# Mutating a nanobody against a Klebsiella pneumoniae glycosyltransferase

The starting design is a nanobody that sits across strands, loops and helices of a glycosyltransferase from Klebsiella pneumoniae, using its three binding loops (CDRs) and part of its framework. Every structure here is modelled, and every verdict on binding comes from computation, not measurement.

Target: MVSGRIEPRKNQIRIINDLCTTNYKICFVGGANENNAIYFDKFMELINRFPNMMYLGKVSPEEMTRLYYKSKIHISASWFEVSSLVDLEAYYCGCSVISSKNGYTSELLGERVFYFDPKENENLSAVVGDAMKAIPVKDYKEFIAMHHDWEINSLKLLRDLEYKIEGRNV

Starting design: EVQLVESGGGLVQTGGSLRLSCTASGSIFDFLQMGWYRQVPGTQYELVAGIYNEGHINYEDSVKGRFTISRDNAKNTLYLQMNSLKPEDTGMYYCAGFHRSALERSWGQGTQVTVSS

The predicted pose of the binder on its target:
Amino acid sequence: MVSGRIEPRKNQIRIINDLCTTNYKICFVGGANENNAIYFDKFMELINRFPNMMYLGKVSPEEMTRLYYKSKIHISASWFEVSSLVDLEAYYCGCSVISSKNGYTSELLGERVFYFDPKENENLSAVVGDAMKAIPVKDYKEFIAMHHDWEINSLKLLRDLEYKIEGRNV
Amino acid sequence: EVQLVESGGGLVQTGGSLRLSCTASGSIFDFLQMGWYRQVPGTQYELVAGIYNEGHINYEDSVKGRFTISRDNAKNTLYLQMNSLKPEDTGMYYCAGFHRSALERSWGQGTQVTVSS
Repeated sequence: MVSGRIEPRKNQIRIINDLCTTNYKICFVGGANENNAIYFDKFMELINRFPNMMYLGKVSPEEMTRLYYKSKIHISASWFEVSSLVDLEAYYCGCSVISSKNGYTSELLGERVFYFDPKENENLSAVVGDAMKAIPVKDYKEFIAMHHDWEINSLKLLRDLEYKIEGRNV
Repeated sequence: EVQLVESGGGLVQTGGSLRLSCTASGSIFDFLQMGWYRQVPGTQYELVAGIYNEGHINYEDSVKGRFTISRDNAKNTLYLQMNSLKPEDTGMYYCAGFHRSALERSWGQGTQVTVSS
């Protein structure tokens, strides 16, 4: 899964070029950037060419959360980032995360995630291979309850009820 | 379970027109993305035209200005209007979409389009 607006800074074209010949099914989620029409047209040309690549457009926050839960890998290959909440969201939803080295994620997650440097000539497929072997985060639901509003608290309450009904040990 | 069923394929001469239809057994709005894909034998599928949840539409360059994708809410149907057909447009055409709740792509069985010279 790759989340973010379709724009040069996010470097989605590099992700496609590095992974288009693999068997990975890759889903791109985010709105078009009207100020980057040439980049968006090139992005869509590649999406249209490679059947393992999908573009879903902009989705609701609830749909985004469901996509994170279903995805094994989240990839950010940005040239630069001031703040990358999507790396944190994906991580705490149970994704194995590949983050850009030019982002803020290393200060927050450190060695918990994988890193990719878009300035280097390394191929992203090797990093994806390593990330596919990673064990998911166990306590990602606690992050959601801690950083999200009343809807997340309602989901936590429902799961606590399910726990009591099912008799699960903790 | 939502199923996708294509119709409207056939044999047509160069310069002719066809209209493909895709009917969903549930709602076509259960899909985050829908599109028409085509395959020439021995090749991979390519997206010909896509329509997205926010109404954004994209066309493959070789069909721009000739093909039109649309949705009809009342008939629960996705369309592909194909005008000015060329022999290069010959192939198996598939309706497909990424289902909102199942979070996976569903495919129809395909409909053959053959454009004679």

Numbering is sequential along each chain and follows no antibody scheme.

In CDR3, binder F98 rests on a hydrophobic patch of target M54, L56 and L67, while binder L103 lies against target R66, L67 and K70. Binder R100 forms a salt bridge with target E63, and binder R105 reaches target P51 and M54.

In CDR2, binder Y52 covers target Y55 and L56, and binder E54, H56 and N58 meet target K58, F40 and M44, respectively. CDR1 places L32 against target V59. In the framework, L47 makes a backbone-to-backbone hydrogen bond with target N48, and D61 sits near the like-charged target E45.

Each variant is compared with its parent, the best design up to that point.

## L32P

The L32P variant is expected to be a much weaker binder than the starting design. Leucine in CDR1 rests against target V59, whereas the proline variant has no reliable placement on the target. Proline shortens the hydrophobic reach and constrains the backbone, and either could be responsible.

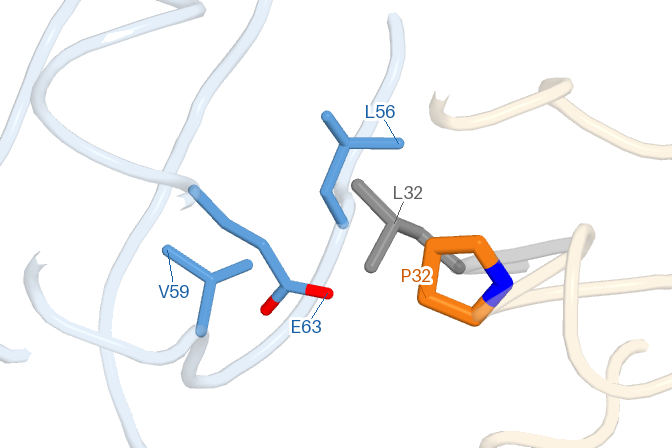
Binder L32P laid onto the parent's pose near target L56, V59 and E63, with the old side chain gray, the new one orange and target residues blue. In every panel, a dashed line is a polar contact in that particular model; the description keeps to bonds found in a majority of the models.

## R105L

R105L is expected to reduce affinity. The CDR3 arginine hydrogen-bonds to the backbone of target P51 and lies against target M54. With leucine, the binding mode becomes uncertain, which suggests that a branched, purely hydrophobic side chain is a poor match for this partly polar site.

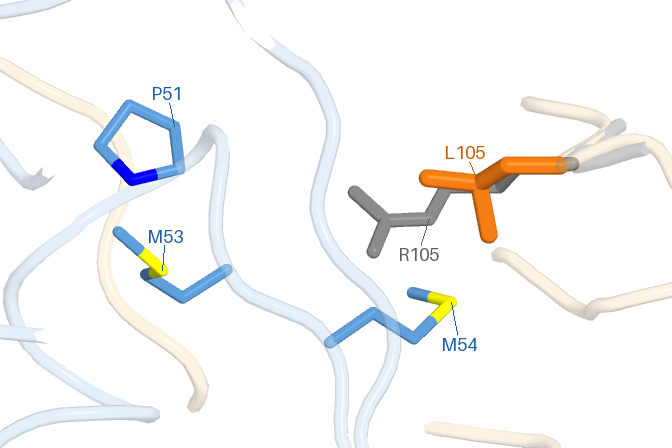
Binder R105L beside target P51, M53 and M54.

## E54S

A large loss of affinity is predicted for E54S. The CDR2 glutamate runs along target G57 and K58 and hydrogen-bonds to the latter's backbone. Serine may be too short to do the same, although the variant yields no dependable pose to confirm this.

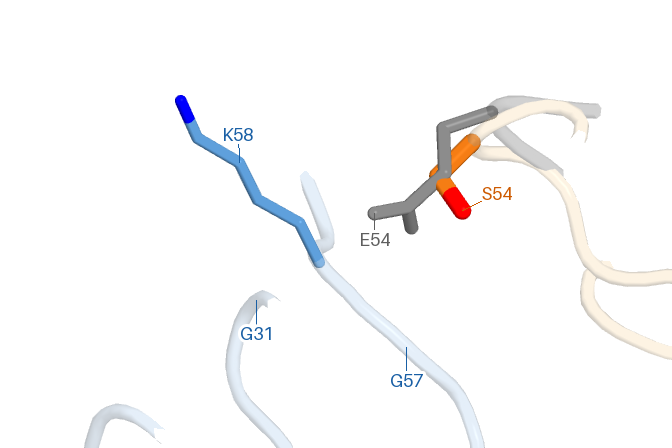
Binder E54S overlaid on the parent's pose, with target G31, G57 and K58.

## R105N

With R105N, the nanobody is expected to be a far weaker binder. Arginine reaches target P51 and M54, but the asparagine variant cannot be placed with confidence. Asparagine is polar and short, so polarity alone appears insufficient here.

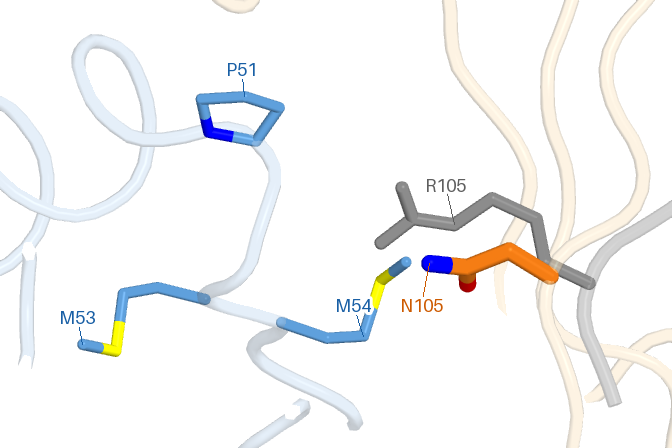
Binder R105N with target P51, M53 and M54.

## Y52A

Y52A is expected to reduce affinity sharply. Alanine removes the CDR2 ring that covers target Y55 and L56, and no well-defined complex emerges. A methyl group probably cannot replace so broad a packing surface.

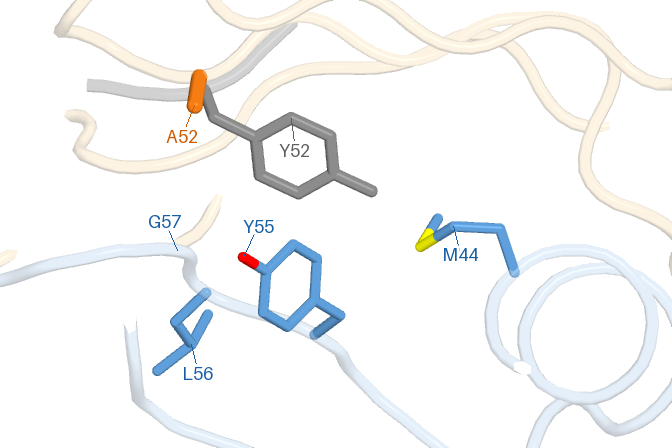
Binder Y52A laid onto the parent's pose, near target M44, Y55, L56 and G57.

## F98L

The F98L mutation is predicted to give a much weaker binder. Phenylalanine sits on target M54, L56 and L67, while leucine leaves the pose unresolved. Both are hydrophobic, so the ring's size and flat shape seem to matter. The starting design is still the parent.

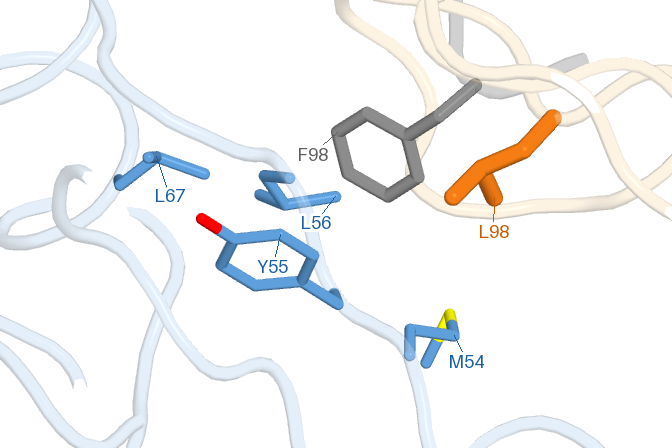
Binder F98L among target M54, Y55, L56 and L67.

## R105Q

R105Q is expected to enhance affinity greatly, and this variant becomes the parent. Glutamine keeps the contact with target M54 and gives up arginine's hydrogen bond to the target P51 backbone, so the contacts alone do not explain the gain. One reading that also fits leucine and asparagine is that the site prefers a neutral, polar tip on a side chain long enough to lie along the methionine.

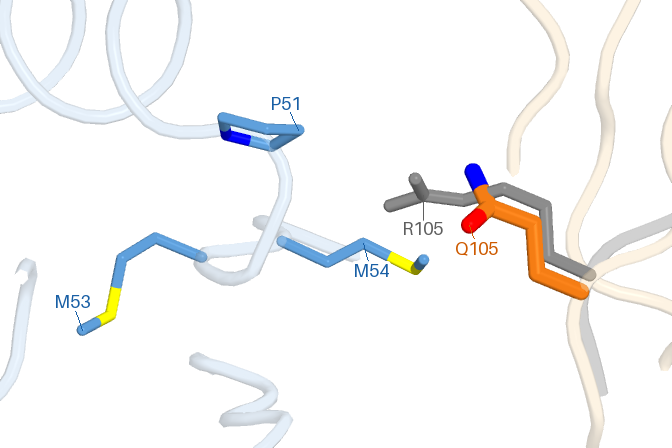
Binder R105Q next to target P51, M53 and M54.

## E54T

Adding E54T is expected to weaken binding considerably, so it is not kept. In this parent, glutamate lies against target K58, which threonine only grazes. Together with the serine result, this suggests that the position needs glutamate's length, its negative charge near the lysine, or both.

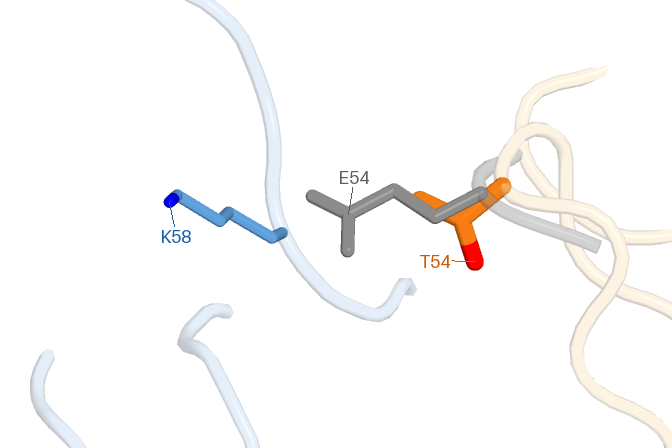
Binder E54T beside target K58.

## L32W

L32W is predicted to make a far weaker binder. Leucine's contact with target V59 gives way to an uncertain pose. Tryptophan may be too bulky here, and with proline also disfavored, the site seems to select for leucine's shape.

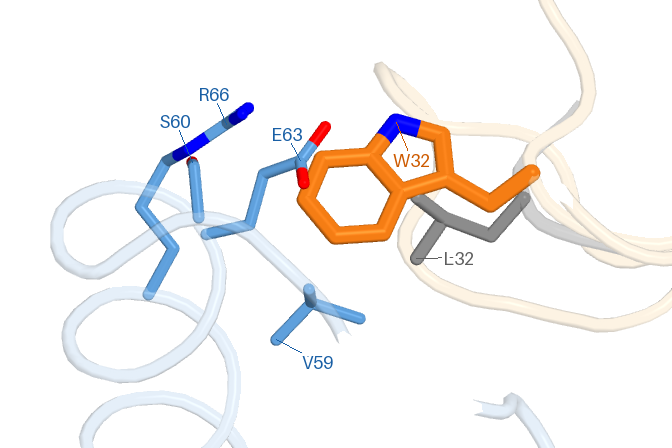
Binder L32W overlaid on the parent's pose, with target V59, S60, E63 and R66.

## H56F

The H56F variant is expected to be a stronger binder. Histidine and phenylalanine both lean on target F40, so the partner stays the same while the chemistry changes. A nonpolar ring plausibly suits that aromatic neighbor better and costs less to take out of water. The parent now carries H56F/R105Q.

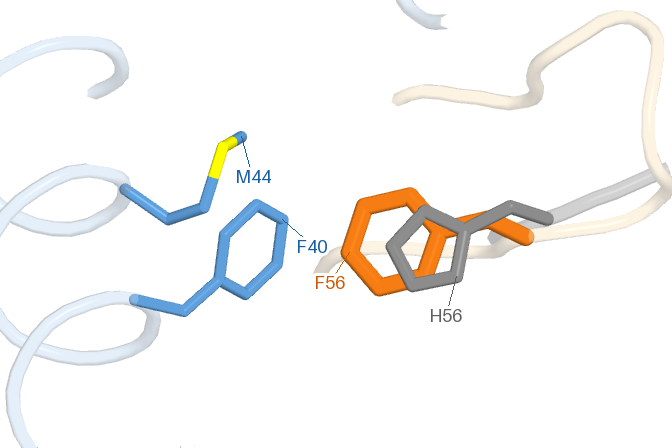
Binder H56F with target F40 and M44.

## Q105R

Restoring arginine through Q105R is expected to reduce affinity greatly. Where glutamine rests on target M54, arginine lies against target P51 and hydrogen-bonds to the backbones of target P51 and M53.

The whole nanobody also shifts. Binder L32 moves from target V59 to target L56, and binder Q33 gains packing and a hydrogen bond with target N48. Meanwhile, binder Q44 leaves target P51, and binder L47 loses its backbone hydrogen bond to target N48. The new bonds apparently do not repay the disturbance, and glutamine stays.

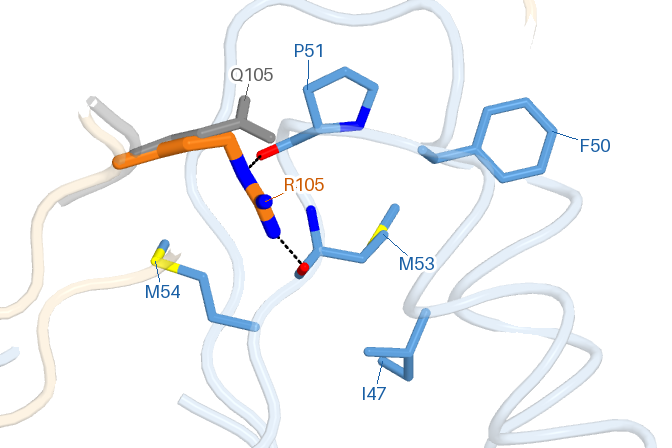
Binder Q105R, with the parent laid onto the new pose, near target I47, F50, P51, M53 and M54.

## Y52F/F98I

The double mutant Y52F/F98I is expected to be a much weaker binder. In the parent, binder Y52 covers target Y55 and L56, and binder F98 meets target M54, L56 and L67. The variant, which has no trustworthy pose, loses a hydroxyl at one site and a ring at the other. The earlier F98L result makes the lost ring a suspect, but the two effects cannot be separated.

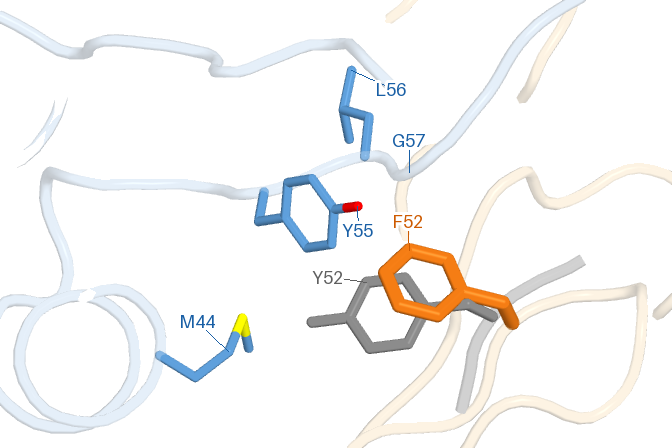
Binder Y52F laid onto the parent's pose, with target M44, Y55, L56 and G57.

## L103E

Predicted affinity falls steeply with L103E. Leucine nestles against target R66, L67 and K70, and its backbone hydrogen-bonds to that lysine. Glutamate might seem a natural partner for basic residues, yet the variant finds no convincing placement. The likely need is nonpolar contact with target L67 and the hydrocarbon stems of its charged neighbors.

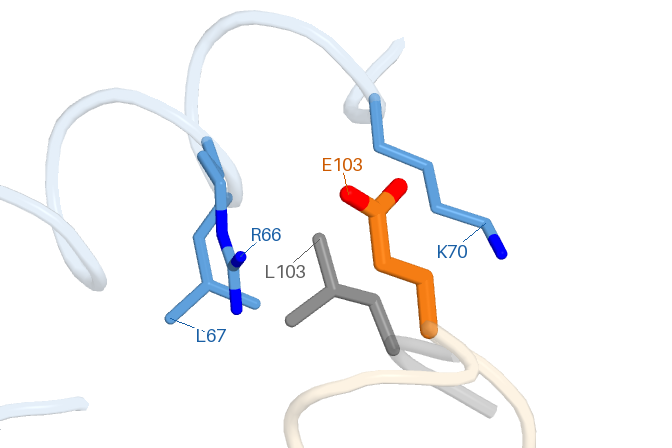
Binder L103E overlaid on the parent's pose, beside target R66, L67 and K70.

## Y52W/A102I

Together, Y52W/A102I are expected to enhance affinity, and both pass into the parent. Tryptophan keeps tyrosine's contacts with target Y55 and L56, extends to target M44 and adds a hydrogen bond to the target Y55 backbone. At binder position 102, alanine's backbone hydrogen bond to target K70 is lost, and isoleucine only brushes that residue.

The larger ring, with its NH donor, offers a plausible explanation. However, neither mutation is tested alone, so the gain belongs to the pair.

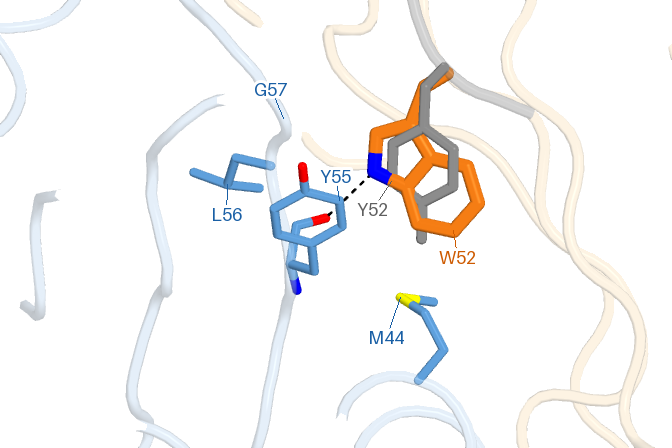
Binder Y52W among target M44, Y55, L56 and G57.

## S101N

S101N is expected to leave affinity essentially unchanged, and the parent keeps serine. Serine hardly reaches target R66, whereas asparagine hydrogen-bonds to it. The new bond may simply replace bonds that both side chains would otherwise make with water.

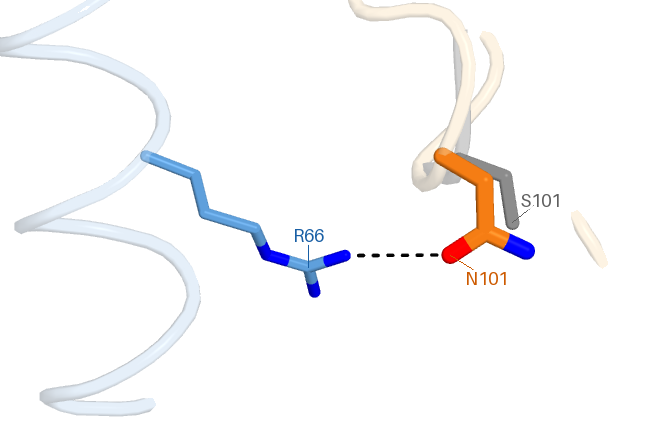
Binder S101N beside target R66.

## F98L on the current parent

In this background, F98L is again expected to reduce affinity sharply. The parent's phenylalanine now touches target C27 as well as target M54, L56 and L67, and leucine once more leaves the pose in doubt. Gains elsewhere do not appear to make this ring dispensable.

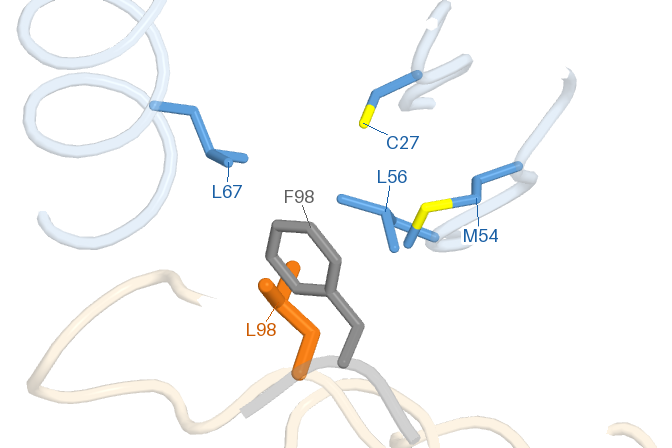
Binder F98L with target C27, M54, L56 and L67.

## F29S

The F29S variant is predicted to bind about as well as its parent and is not carried forward. Neither residue at this CDR1 position makes lasting contact with the target, which fits a neutral result. Elsewhere, binder E60 loses its contact with target N48 at no evident cost.

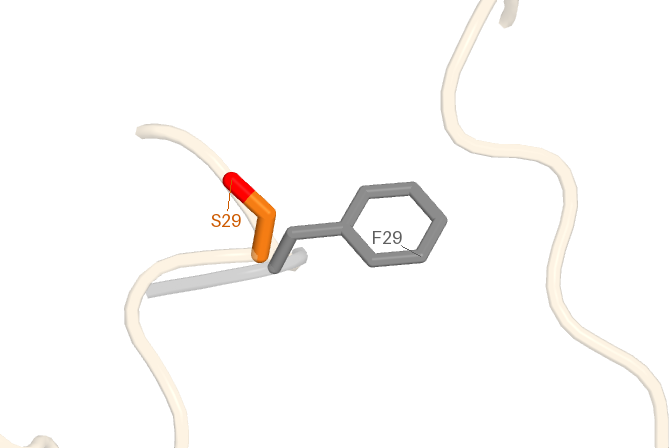
Binder F29S, with no target residue close enough to be drawn.

## The resulting design

The best design overall carries Y52W/H56F/A102I/R105Q. It is expected to be a much stronger binder than the starting nanobody, and its interface is modelled with confidence.

Final design: EVQLVESGGGLVQTGGSLRLSCTASGSIFDFLQMGWYRQVPGTQYELVAGIWNEGFINYEDSVKGRFTISRDNAKNTLYLQMNSLKPEDTGMYYCAGFHRSILEQSWGQGTQVTVSS

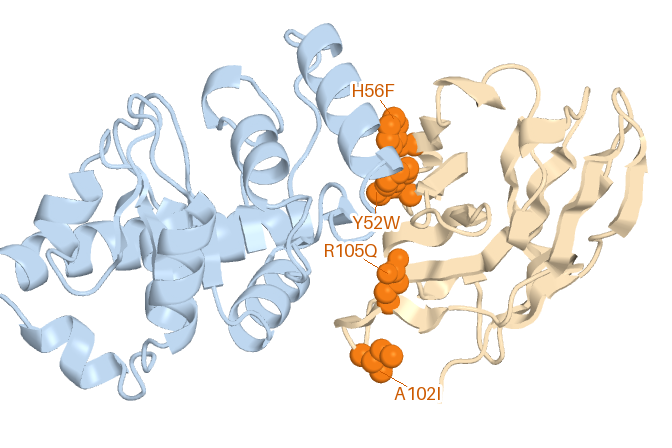
The whole final complex, with the target pale blue, the binder pale orange and the side chains that differ from the start as orange spheres.

## What this target wants from a binder

The predictions favor an interface built on aromatic side chains. Binder F98 covers target C27, M54, L56 and L67, and binder F56 meets target F40. Binder position 52 suits a large ring over target M44, Y55 and L56, with tryptophan favored when accompanied by I102.

Around these rings, the favored binder residues are leucine at 32 and 103 for nonpolar packing, and glutamine at 105 against target M54. Glutamate is preferred to short polar residues at binder position 54, although it is not among the final model's steady contacts.

Other contacts support the final model but are untested by mutation. Binder R100 and E104 form salt bridges with target E63 and K70, respectively. Binder Y37, Q44 and Y45 gather around target P51, and binder L47 and N58 hydrogen-bond to target N48.

On the binder, the predictions argue against removing the rings at 52 or 98, placing proline or tryptophan at 32, shortening 54, or putting glutamate at 103. At 105, arginine, leucine and asparagine all trail glutamine. An added hydrogen bond does not by itself promise higher predicted affinity, and well-fitted packing that preserves the pose appears to be the better guide.